# Designing a minibinder against the phosphohistidine phosphatase SixA

The target is the phosphohistidine phosphatase SixA from Lunatimonas.

Target sequence: MKRILTLLRHGEAEIGYGMREDYVRNLTGHGVSQLTRLSNVLDSRQIYFDLTLYSPARRTTQTMEILDGKLELGVKISDRGIYESSLAELLRVVQKLPPTYNQVLLVGHNPGITHLQGYLSGDSSIMFSPGMLVRVSLDVEGWDLVSRSSATLLEVIQ

Starting minibinder sequence: MEKKSSLKSVLDLLISFGVEVPQEVYAYSEEFDNAETELEIKDGRIKVKLKKDGIELEVSFKAKKGEINEEELRRKFKESLREN

All structures and outcomes here are computed: a model's assessment of the interface, rather than an experiment, decides how each mutant fares.

1. E58M is predicted to bind far worse than the starting design, which is the running best. Binder E58, on strand 4, forms a backbone hydrogen bond with target K76, lies against it and makes a salt bridge to it. Methionine has similar reach but no charge. The mutant cannot be placed reliably on the target, which suggests that the charge pairing matters.

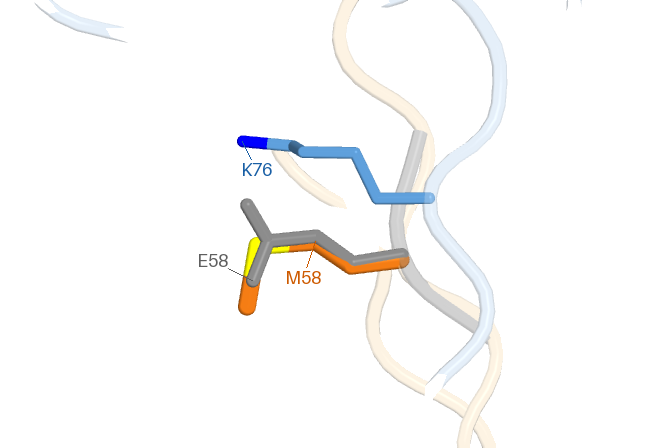
E58M is laid onto the earlier design's pose beside target K76, with the old side chain gray, the new one orange and the target blue. Each close-up shows one of several predicted models, with close polar atoms joined by dashes; some don't hold up in repeat predictions, and the text doesn't count them.

2. With E58T, predicted affinity is again far lower, and the binding pose is uncertain. Threonine generally suits a β-strand, but it is short and neutral. A liking for strands apparently cannot replace the glutamate's interaction with target K76.

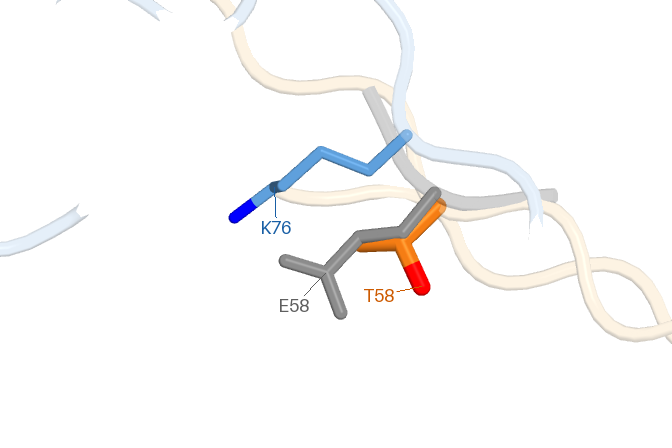
E58T is superimposed on the earlier design's pose, next to target K76.

3. Y28M is expected to reduce affinity greatly. Binder Y28, on helix 2, nestles against target L51, I77, P98 and Y101, a largely hydrophobic patch. With methionine, no dependable complex emerges. A flexible chain probably covers this patch less well than a broad, rigid ring.

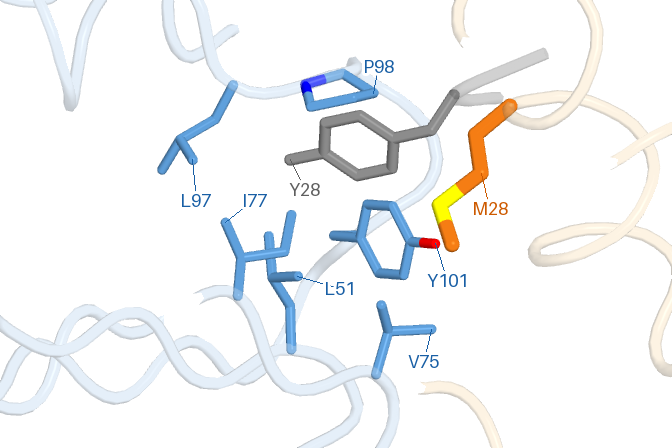
Y28M is laid onto the earlier design's pose among target L51, V75, I77, L97, P98 and Y101.

4. E58H is predicted to bind much worse. The backbone hydrogen bond to target K76 survives, but the salt bridge and the side-chain packing are both gone. Histidine is mostly uncharged at neutral pH, and the backbone bond alone seems insufficient at this position.

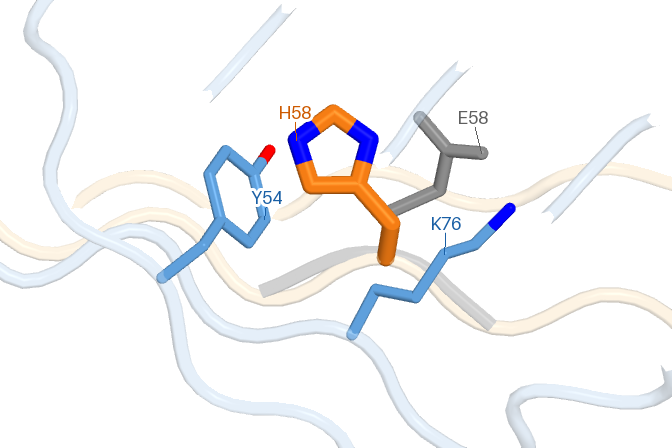
E58H is shown with target Y54 and K76.

5. For V25T + Y28E + E56D, predicted affinity is far lower. In the running best, binder V25 touches target V75, Y28 covers the hydrophobic patch, and E56 pairs its backbone with target S78. The mutant has no trustworthy pose. Putting a charge in place of the ring is a plausible cause, but the three swaps cannot be judged separately.

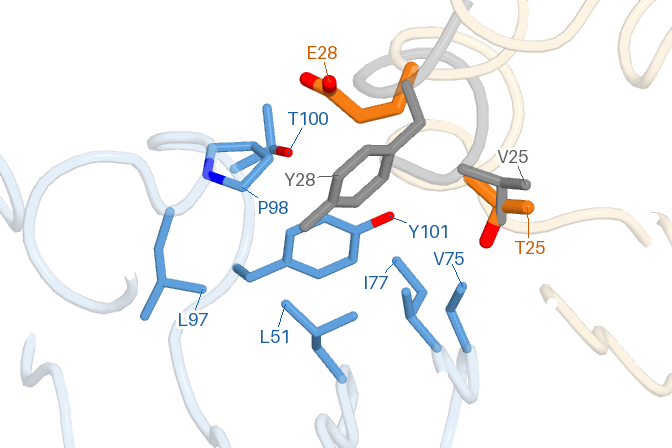
Y28E and V25T are shown with target L51, V75, I77, L97, P98, T100 and Y101.

6. E24L + V25N + V59F is also expected to reduce affinity sharply. Binder E24, on helix 2, rests against target Y101 and hydrogen-bonds to it through a backbone group, while binder V25 and V59 both meet target V75. The mutant's placement is unresolved. Making one valine polar and the other bulky could disturb the fit around V75, though any of the swaps may contribute.

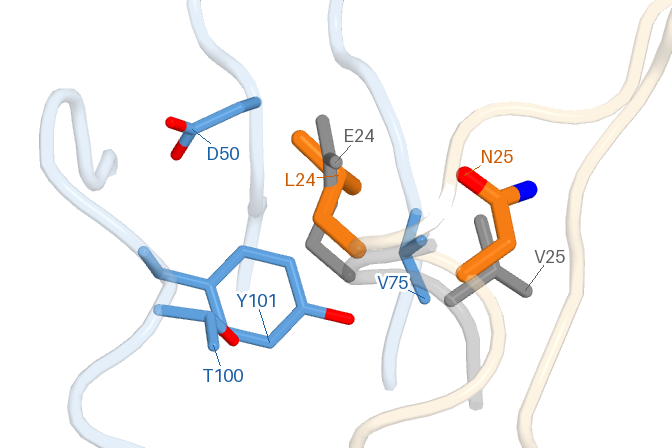
E24L and V25N are shown with target D50, V75, T100 and Y101.

7. E58Y is predicted to bind worse, though the drop is smaller than for the earlier swaps at this position. Tyrosine keeps the backbone hydrogen bond and still lies against target K76, losing only the salt bridge. Its ring may offer partial compensation by covering the lysine's hydrocarbon stem.

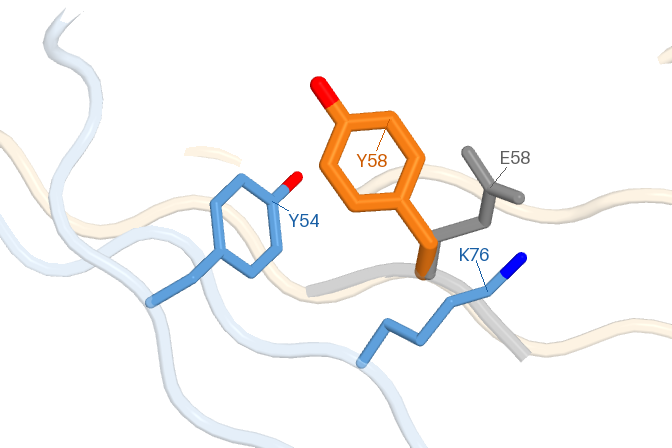
E58Y is shown beside target Y54 and K76.

8. Y28F is predicted to bind better and becomes the running best. Phenylalanine meets the same target residues as tyrosine (L51, I77, P98 and Y101), while binder V25 slips out of close contact with target V75. These contacts do not explain the gain. One possibility is that the patch prefers a ring without a hydroxyl, a group that is costly to bury unless it finds a partner.

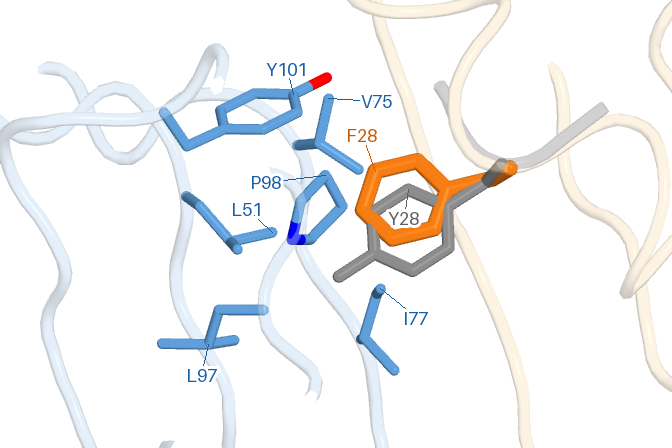
Y28F is shown among target L51, V75, I77, L97, P98 and Y101.

9. L57G has far lower predicted affinity than the running best, which now carries F28. Binder L57, on strand 4, sits against target V75 and I77, whereas glycine only grazes target K76 and I77. Binder F32 gains a contact with I77, but this does not rescue the mutant. Glycine probably leaves a hydrophobic gap and loosens the strand.

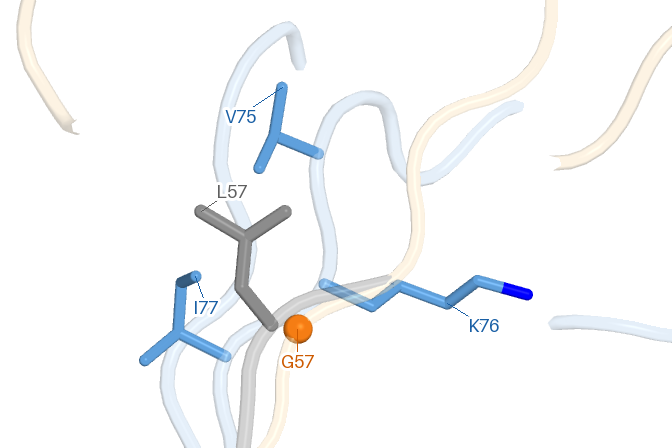
L57G is shown opposite target V75, K76 and I77.

10. A27S + T37V + L57I is expected to reduce affinity greatly, and the model cannot settle on a complex. Binder A27 normally touches target P98, and T37, on strand 2, has no lasting contact with the target. Serine adds polarity beside the proline, while isoleucine changes the shape presented to target V75 and I77. Each swap looks mild, and the loss cannot be assigned to any one.

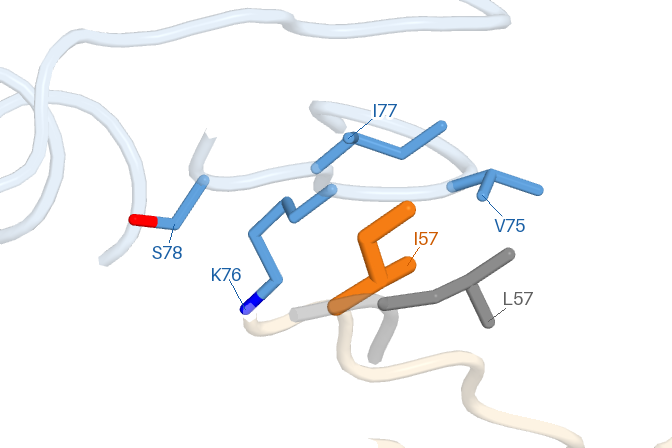
L57I is laid onto the earlier design's pose near target V75, K76, I77 and S78.

11. V59W is predicted to bind far worse. The binder's small valine fits against target V75, but with tryptophan no convincing pose is found. The site may lack room for a large ring, a reading consistent with mutant 6, which included V59F.

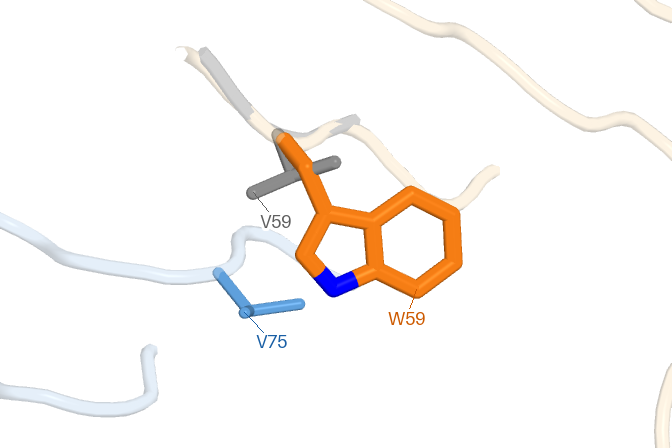
V59W is superimposed on the earlier design's pose beside target V75.

12. With L57E, predicted affinity falls steeply and the docking becomes unreliable. The swap puts a carboxylate where leucine meets target V75 and I77, neither of which can balance a charge. Together with L57G, this suggests that the position needs a well-fitting hydrophobic side chain.

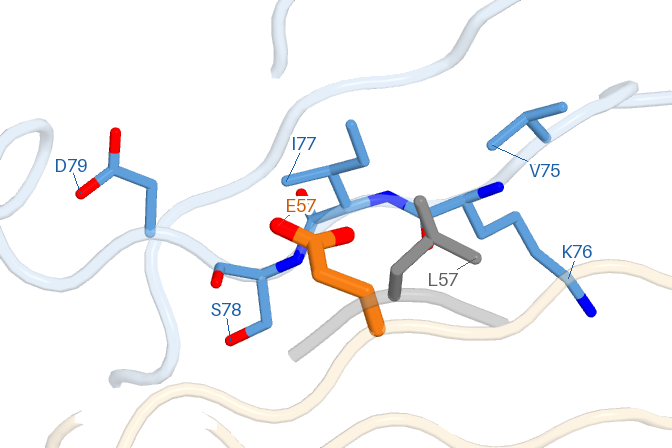
L57E is laid onto the earlier design's pose along target V75, K76, I77, S78 and D79.

13. E58K is expected to reduce affinity. The backbone hydrogen bond with target K76 remains, but the salt bridge disappears and binder V59 loses its contact with target V75. Like charges now sit close together, yet the penalty is smaller than those seen with methionine, threonine or histidine in the starting design. Losing the acid probably hurts in every case, but charge alone does not explain the order.

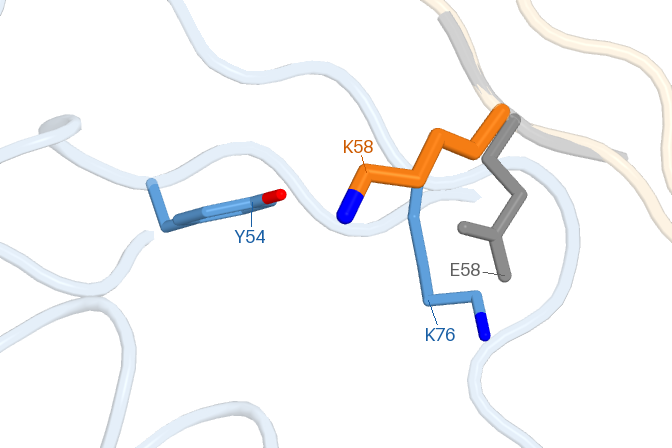
E58K is shown with target Y54 and K76.

14. E24R + V25Y + E58Y leaves predicted affinity about the same, so the running best is retained. Binder R24 keeps the glutamate's hydrogen bond and packing with target Y101. Y25 makes firm contact with target V75, which the valine only brushed, and Y58 trades the salt bridge to target K76 for packing against it. Since E58Y alone was unfavorable in mutant 7, the helix swaps may offset its cost, although neither is tested alone.

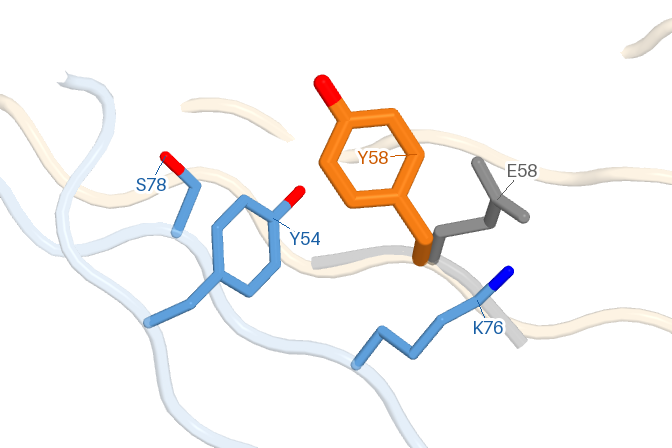
E58Y is shown with target Y54, K76 and S78.

15. E56W is predicted to bind much worse. Binder position 56 keeps its backbone hydrogen bond with target S78, and the tryptophan adds side-chain contact with that serine. The contacts therefore do not account for the loss. A large hydrophobic ring may be poorly suited to a small polar neighbor.

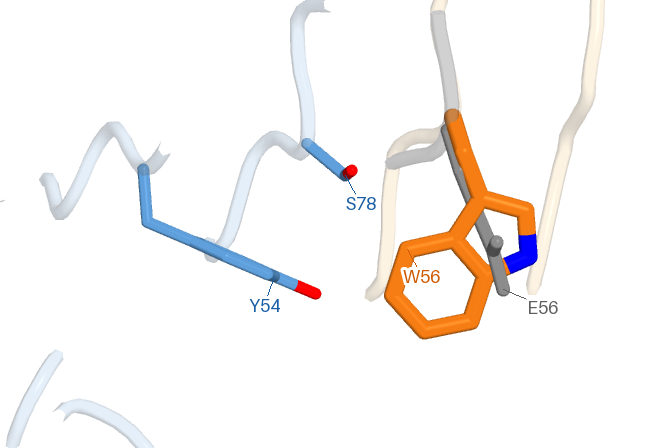
E56W is shown beside target Y54 and S78.

16. For F28L, predicted affinity is far lower, and the binder's position on the target is no longer well defined. Leucine is hydrophobic but lacks the flat face that phenylalanine presents to target L51, I77, P98 and Y101. As methionine also fares badly here, the patch appears to need an aromatic ring rather than hydrophobicity alone.

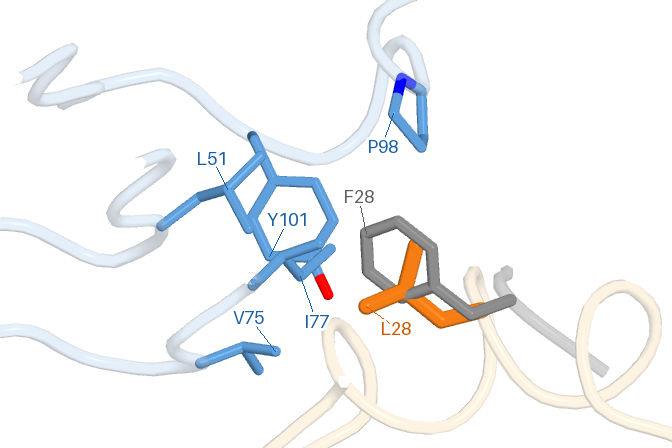
F28L is shown among target L51, V75, I77, P98 and Y101.

17. I55K is expected to enhance affinity greatly and joins F28 in the new running best. Binder I55, on strand 4, touches target D79 but offers nothing to its negative charge. Lysine preserves that contact and adds a salt bridge. Because this is the only swap, the new charge pair is a likely source of the gain.

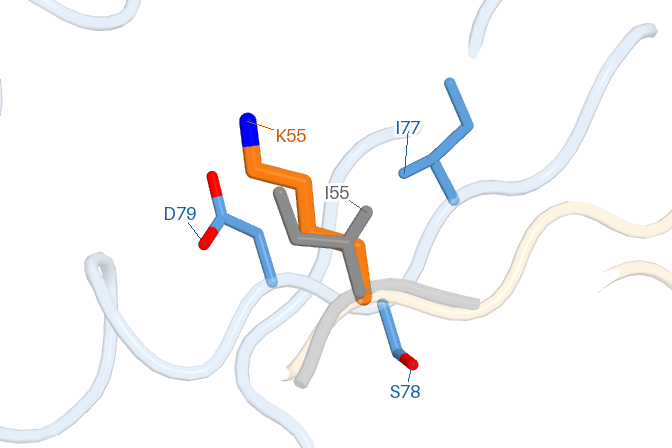
I55K is shown with target I77, S78 and D79.

18. E2G + E24K + L50M is predicted to bind better still, and all three swaps are carried forward. Binder K24 keeps the hydrogen bond and packing with target Y101, adds contact with target T100 and forms a salt bridge with target D50. Binder positions 2, in a loop, and 50, on strand 3, have no persistent target contact before or after. The charge reversal near D50 is the most visible explanation, but its contribution is not isolated.

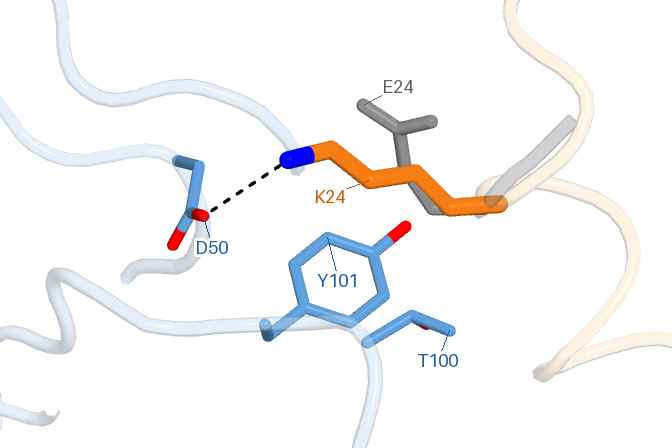
E24K is shown with target D50, T100 and Y101.

Mutant 18 is the best design overall. It carries E2G + E24K + Y28F + L50M + I55K and is predicted to bind far better than the start, with a confidently modelled interface.

Final sequence: MGKKSSLKSVLDLLISFGVEVPQKVYAFSEEFDNAETELEIKDGRIKVKMKKDGKELEVSFKAKKGEINEEELRRKFKESLREN

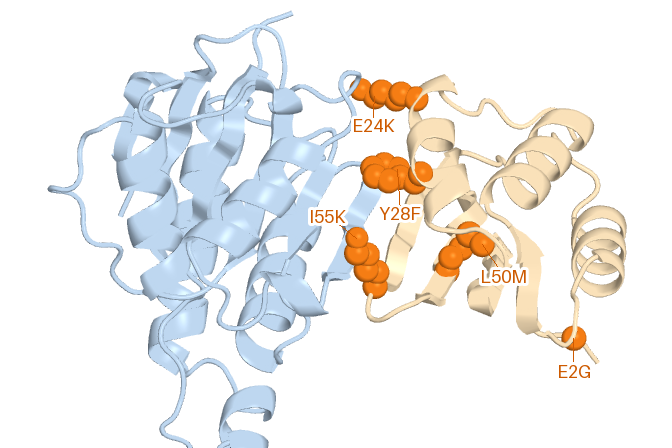
The whole final complex is shown with the target pale blue, the binder pale orange and the side chains that differ from the start as orange spheres.

The predictions favor a binder that lays a strand along the target's own, with backbone hydrogen bonds from binder G54, E56 and E58 to target R80, S78 and K76. Along this strand, side chains do best when they match their neighbors' chemistry: lysine at binder position 55 for target D79, glutamate at 58 for target K76, leucine at 57 for target V75 and I77, and a compact valine at 59 for target V75.

On helix 2, the predictions favor an aromatic ring at binder position 28, with phenylalanine ahead of tyrosine, to cover target L51, V75, I77, P98 and Y101. Binder A27 provides a small nonpolar contact with target P98, and lysine at 24 reaches target D50, T100 and Y101, although the evidence for both comes only from combined swaps.

The changes to avoid, by these predictions, are removing the ring at binder position 28, putting glycine or an acid at 57, placing tryptophan at 56 or 59, and giving up the glutamate at 58 without compensation elsewhere.